# Redesigning a minibinder against a bacterial glyoxalase-like domain-containing protein

Target sequence: MKLKTDHIVVAADSLQQGIDYIKQQLGVEVPMGGIHPSMGTHNALMQLADDLFFEIIAINPDSLSNSDLQIDQPRWFSLDNPLLQQQLKRQPQLLTWVVNSDNIQQDISQGIYRQTNSRLVERNNLSWDFAMPDDGGLIAEGLIPYVLQWHNSHPAANMLNRGCCLKQIVIHHPHPQWIEKLLTEIGAIELVRIKPLNKNQSGYLAVELNTPKGVVVLETMRGAL

Starting binder: MDEELDKFLSSLSDEELDELFEMMVNEMRKKGISSKEFFKLHPLIEKYLDEADKYGIEKVKKR

All structures and binding changes here are computed, and none has been confirmed by measurement.

## Step 1: D18E, E46D, D53S

Here's what D18E, E46D and D53S do to this binder: they lower predicted affinity sharply, leaving no reliable pose. In the starting design, binder Asp18 pairs with target Lys181, while Glu46 and Asp53 hydrogen-bond to target His175. Asp53 also reaches the backbone of target Gln177, a double role that serine may be too short to fill. The starting sequence remains the working design.

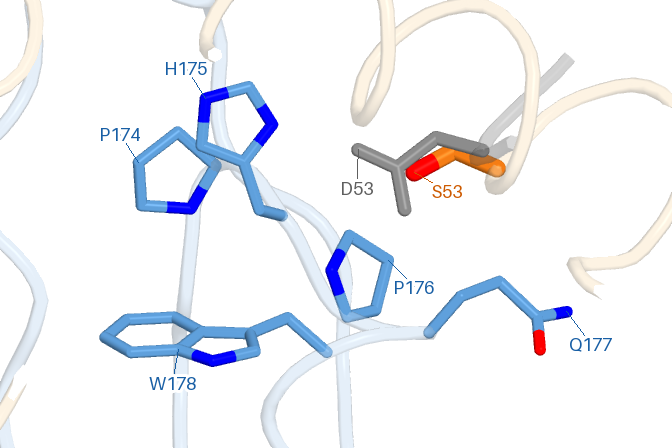
D53S near target His175, Pro176 and Gln177, with the old side chain gray, the new one orange and target residues blue. These views use one predicted model apiece and draw its polar contacts as dashes; some don't hold up in repeat predictions, and the text doesn't count them.

## Step 2: F21H, R29L, F39N

With F21H, R29L and F39N, the binder is predicted to bind far more loosely, and its placement becomes uncertain. Both phenylalanines lie against target Trp178, and binder Arg29 forms a salt bridge with target Asp135. Smaller polar residues would cover the indole poorly, and leucine cannot pair with a carboxylate. All three substitutions are dropped.

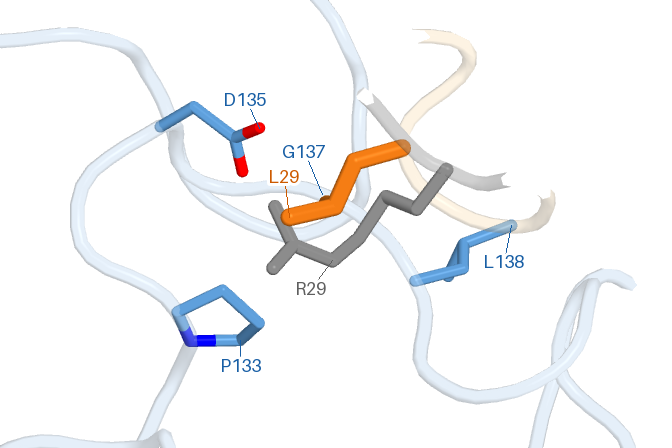
R29L laid onto the earlier pose, near target Pro133 and Asp135.

## Step 3: D18E, E22L, L49F

The predicted verdict on D18E, E22L and L49F is destabilizing for binding, so the working design stands. Binder Leu22 touches target Ile112 and Gln115 but loses the glutamate's salt bridge to target Arg114. Binder Glu18 gives up target Lys181 for the backbone of Gly111 and stays near the like-charged Glu185. Phe49 keeps the leucine's partners, target His175 and Trp178. The lost ion pairs plausibly outweigh the gains, which include binder Glu19 picking up Arg114.

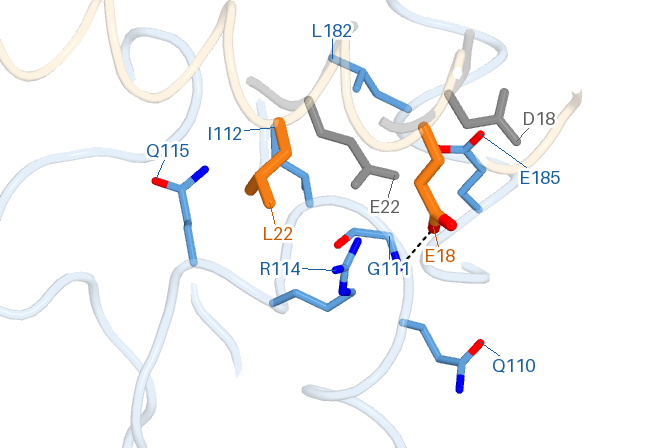
E22L and D18E near target Gly111, Ile112, Arg114 and Glu185.

## Step 4: M28R, S35K

M28R and S35K together cut predicted affinity steeply, with no dependable docking. Binder Met28 rests on target Trp178, and Ser35 only grazes target Glu141 and His173. Lysine might seem a natural partner for Glu141, but two long cations may be hard to accommodate beside the tryptophan. Neither is kept.

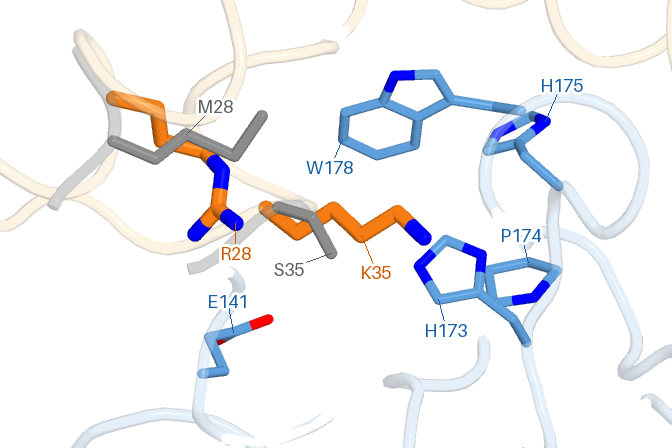
S35K and M28R laid onto the earlier pose, near target Glu141, His173 and Trp178.

## Step 5: D18N, E46D

Once D18N and E46D are in place, the binder is predicted to bind more tightly. Binder Asp18 paired with target Lys181 but sat close to the negative Glu185; neutral Asn18 hydrogen-bonds to both. Binder Asp46 keeps the hydrogen bond to target His175 and turns simple packing against Lys199 into a salt bridge. Either could explain the gain, and this variant becomes the working design.

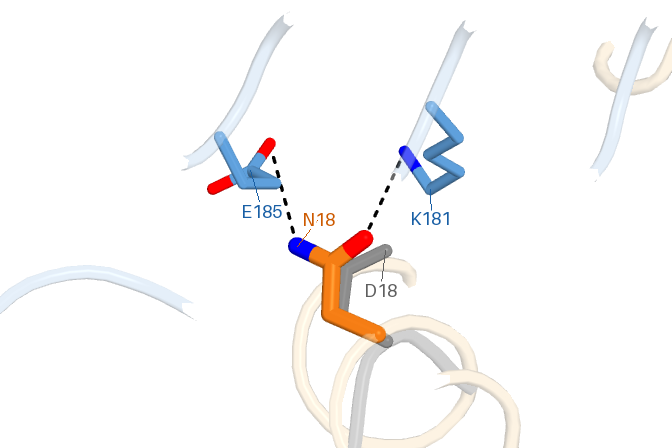
D18N beside target Lys181 and Glu185.

## Step 6: S35A, D50S, I57V

The computed verdict on S35A, D50S and I57V is strongly destabilizing, and no convincing complex forms. In the working design, binder Ser35 now hydrogen-bonds to target Glu141, Asp50 pairs with target Lys199, and Ile57 touches target Gln177. Removing a hydroxyl, a charge and a methyl group probably weakens several sites together. The set is discarded.

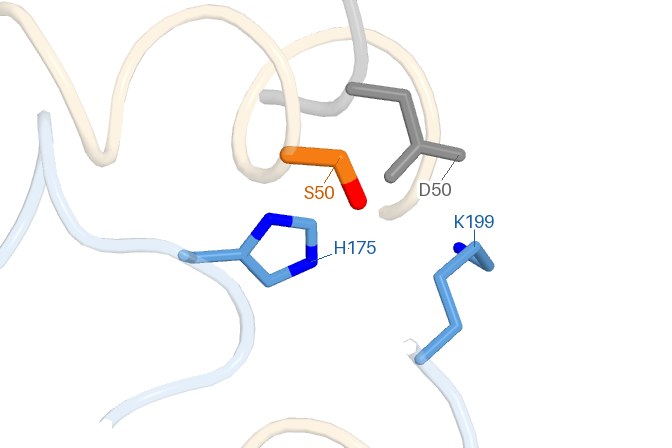
D50S laid onto the earlier pose, near target His175 and Lys199.

## Step 7: R29Y, D46T

Here R29Y and D46T lower predicted affinity greatly and leave the pose unresolved. Each removes a charge used in a salt bridge: binder Arg29 with target Asp135, and binder Asp46 with target Lys199. A hydroxyl is probably a poor replacement in such pairs, and the working design keeps both charges.

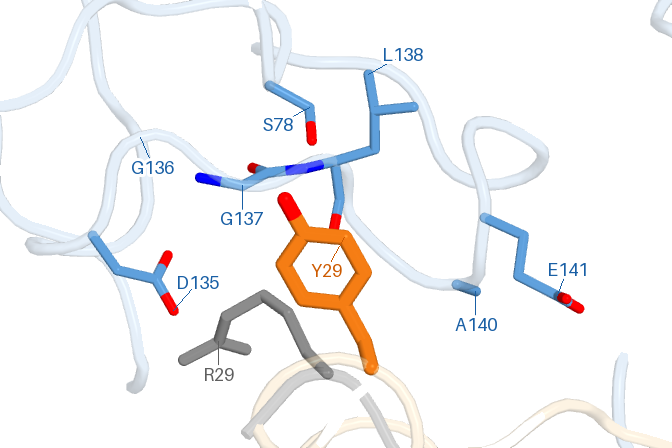
R29Y laid onto the earlier pose, near target Asp135, Gly137 and Leu138.

## Step 8: F21I, S35F

Given F21I and S35F, the binder is expected to hold the target much more loosely, without a trustworthy pose. Isoleucine lacks the flat face that binder Phe21 offers target Trp178 and Lys181. Phenylalanine at binder position 35 adds bulk but cannot hydrogen-bond to target Glu141. Neither carries forward.

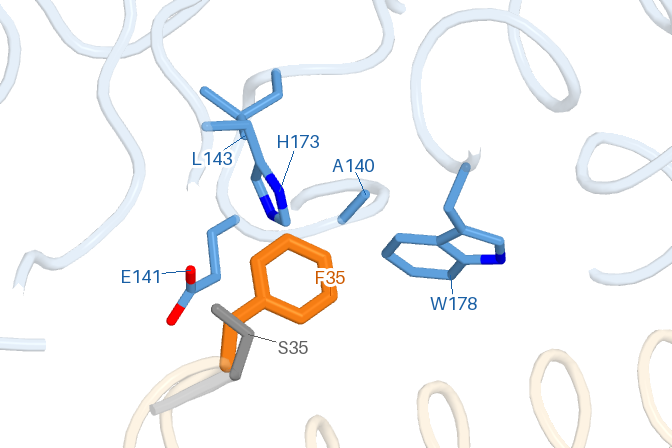
S35F near target Glu141, His173 and Trp178.

## Step 9: V25I, A52S, D53Q

For V25I, A52S and D53Q, the predicted verdict is heavily destabilizing, with no settled binding mode. Binder Val25 fits among target Ile112, Ala140 and Trp178, where an extra methyl may crowd. Binder Ala52 hardly reaches target Gln177. Glutamine changes both charge and reach at position 53, possibly upsetting the bonds to target His175 and Gln177. The working design is unchanged.

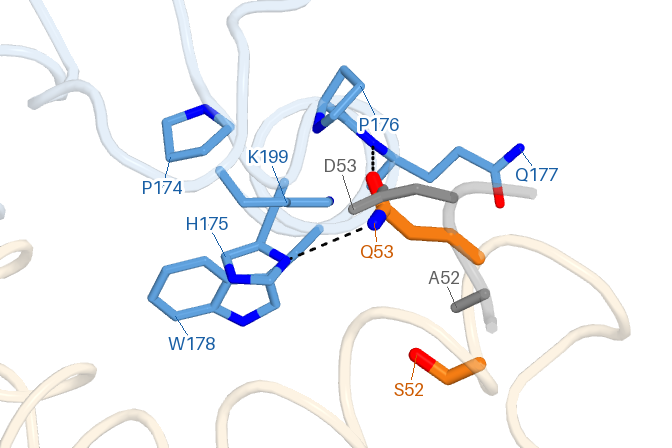
D53Q and A52S near target His175, Pro176 and Gln177.

## Step 10: F21Y, F39Q, I57Y

F21Y, F39Q and I57Y bring a large fall in predicted affinity, and the binder cannot be placed reliably. Glutamine removes the ring that binder Phe39 sets against target His175 and Trp178. The tyrosines add a hydroxyl near Trp178 and bulk near target Gln177. Their separate effects are unknown, and none is retained.

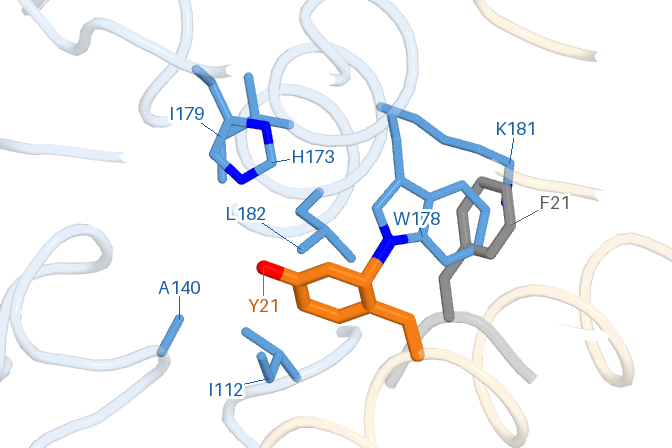
F21Y near target His173, Trp178 and Leu182.

## Step 11: E22Q, M28V, D46Y

Carrying E22Q, M28V and D46Y, the binder is modelled as binding far more weakly, with its position in doubt. Binder Glu22 and Asp46 lose the charges that pair with target Arg114 and Lys199, and valine may fall short of target Trp178, which Met28 reaches. The working design stays.

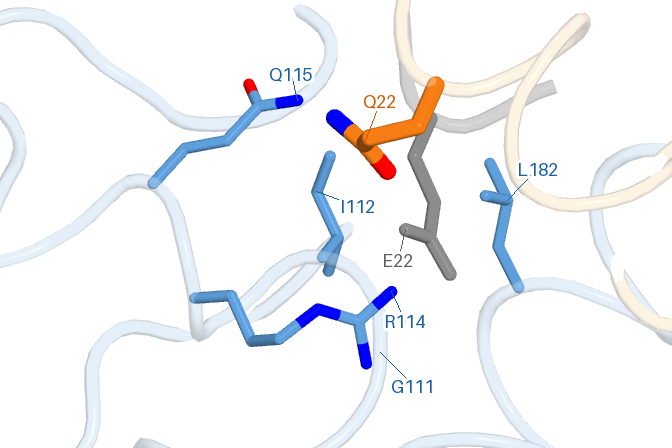
E22Q laid onto the earlier pose, near target Ile112, Arg114 and Gln115.

## Step 12: N26L, M28I, S35H

The predicted verdict on N26L, M28I and S35H is stabilizing for binding, making this the new working design. Binder Leu26 and Ile28 keep their predecessors' partners, target Gln115 and Trp178. His35 preserves the hydrogen bond to target Glu141, adds one to His173, and packs against Trp178 and Leu225. Imidazole combines a flat ring with polar atoms, which lysine, alanine and phenylalanine do not, though no variant isolates its contribution. Elsewhere, binder Lys36 and Ala52 settle against target Asn200 and Gln177, while Arg29 leaves target Gly137.

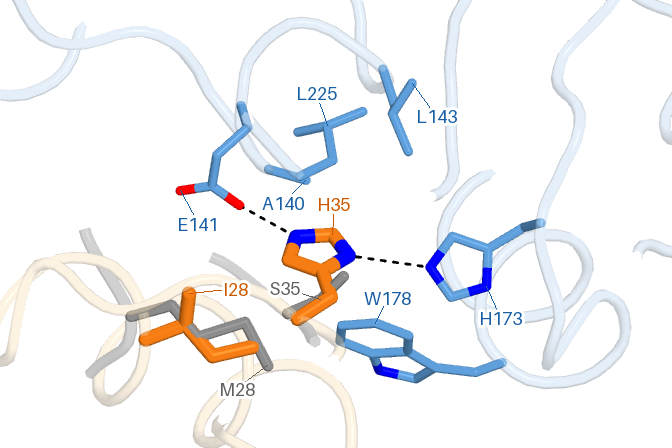
S35H and M28I near target Glu141, His173, Trp178 and Leu225.

## Step 13: M24W, V25Q, A52D

Together, M24W, V25Q and A52D reduce predicted affinity drastically, yielding no credible pose. Glutamine puts an amide where binder Val25 meets target Ile112, Ala140, Trp178 and Leu182, a nonpolar patch. Tryptophan may overfill binder Met24's place on Trp178, and aspartate adds charge against target Gln177. All are set aside.

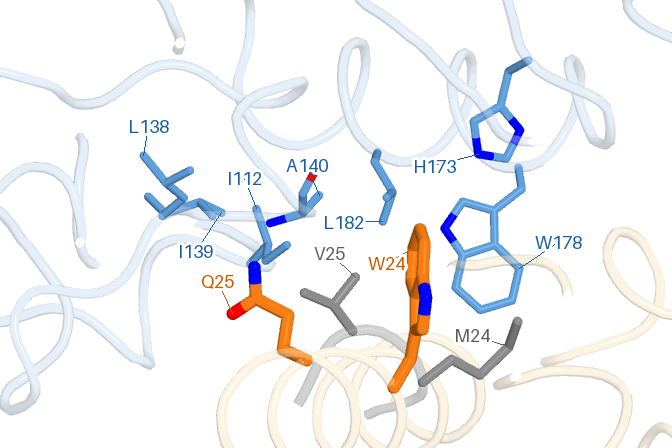
V25Q and M24W near target Ile112, Ala140, Trp178 and Leu182.

## Step 14: E22Y, K36P, K61L

With E22Y, K36P and K61L, predicted binding is much looser and the docking ambiguous. Tyrosine cannot replace binder Glu22's salt bridge to target Arg114. Proline cannot reproduce Lys36's hydrogen bond to the backbone of target Asn200, and may disturb the binder's third helix. Binder Lys61 has no stable target partner. Nothing is carried forward.

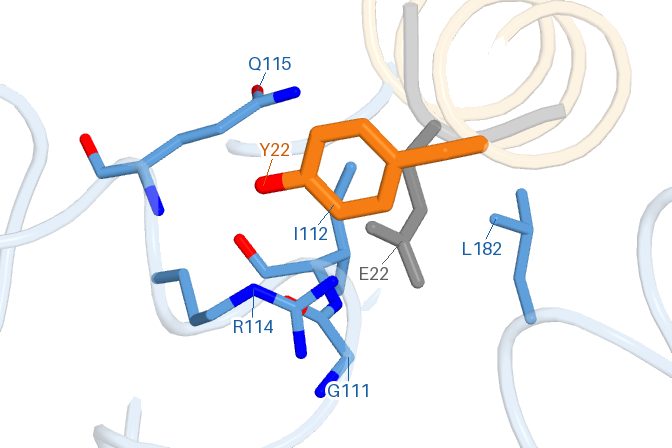
E22Y laid onto the earlier pose, near target Ile112, Arg114 and Gln115.

## Step 15: M23Q, K36P

The computed verdict on M23Q and K36P is severely destabilizing, again without a believable complex. Binder Met23 only brushes target Gln115, so suspicion falls on the proline, through the lost Asn200 contact or a distorted helix. The working design holds.

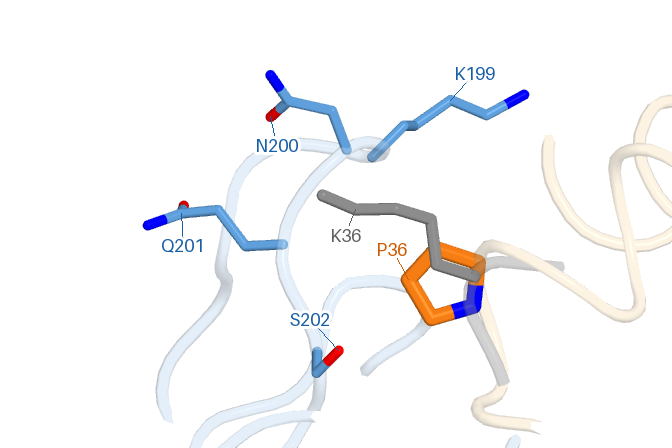
K36P near target Lys199 and Asn200.

## Step 16: E22Y, K36P, K54E

E22Y, K36P and K54E lower predicted affinity by a wide margin, and no pose is well supported. Binder Lys54 makes no lasting target contact, so the repeated losses at target Arg114 and Asn200 are the likelier causes. These substitutions are dropped.

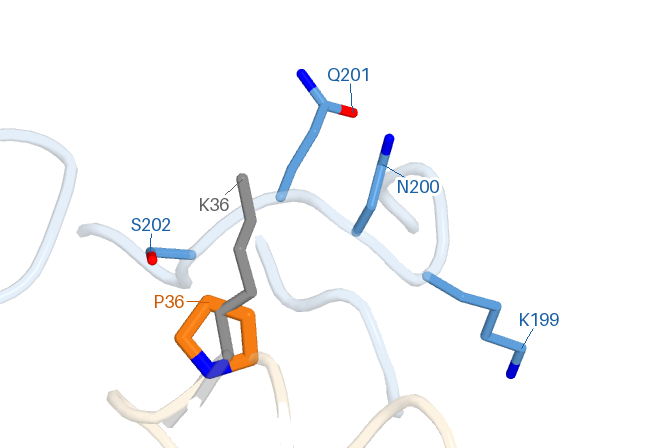
K36P beside target Asn200, Gln201 and Ser202.

## Step 17: F21Y, I28V, R29K

Once F21Y, I28V and R29K are introduced, the binder is predicted to bind far more loosely, in a shifted pose. Binder Tyr21 still touches target Trp178 but leaves Lys181, meets Ala140 and Leu182, and hydrogen-bonds to His173. Binder Val28 trades Trp178 for target Ala224, Lys29 loses target Asp135, and Asn18 loses its bond to Lys181. The hydroxyl may pull the helix out of register, or the shorter side chains may let it slip. A new salt bridge between binder Glu15 and target Arg114 evidently does not compensate, and the working design stands.

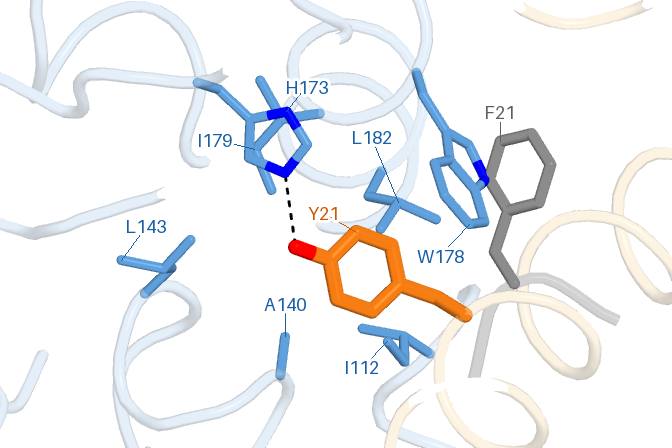
F21Y with the old binder laid onto the new pose, near target Ala140, His173 and Trp178.

## The resulting design

The best design comes from step 12 and carries D18N, N26L, M28I, S35H and E46D. It is predicted to bind far better than the start, with a confidently modelled interface.

Final sequence: MDEELDKFLSSLSDEELNELFEMMVLEIRKKGISHKEFFKLHPLIDKYLDEADKYGIEKVKKR

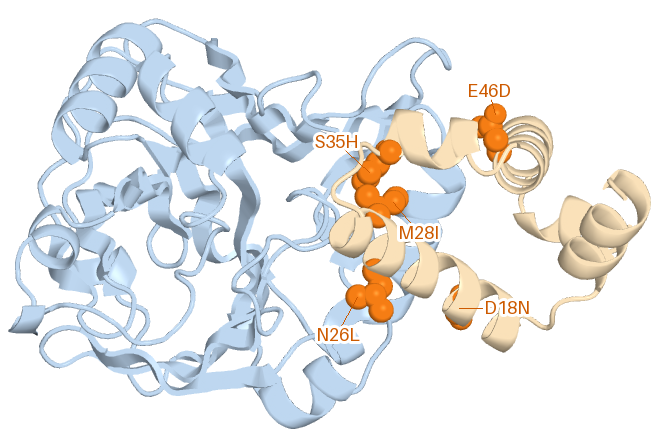
The final complex, with the target pale blue, the binder pale orange and side chains that differ from the start as orange spheres.

## What this target wants

The predictions favor a close nonpolar fit around target Trp178, supplied by binder Phe21, Met24, Val25, Ile28, Phe39 and Leu49. Beside it, they favor a polar ring, binder His35, bridging target Glu141 and His173.

Around that core, they favor matched charges: binder Glu22 for target Arg114, Arg29 for Asp135, and Asp46 and Asp50 for Lys199. Binder Asp53 suits target His175 and the Gln177 backbone, and Lys36 suits the Asn200 backbone. Where target Lys181 and Glu185 present opposite charges, a neutral amide at binder position 18 fits.

They disfavor removing those paired charges, replacing Phe21, making the core more polar or bulkier, and placing proline at position 36. Since every step combines substitutions, these single-position preferences remain inferences.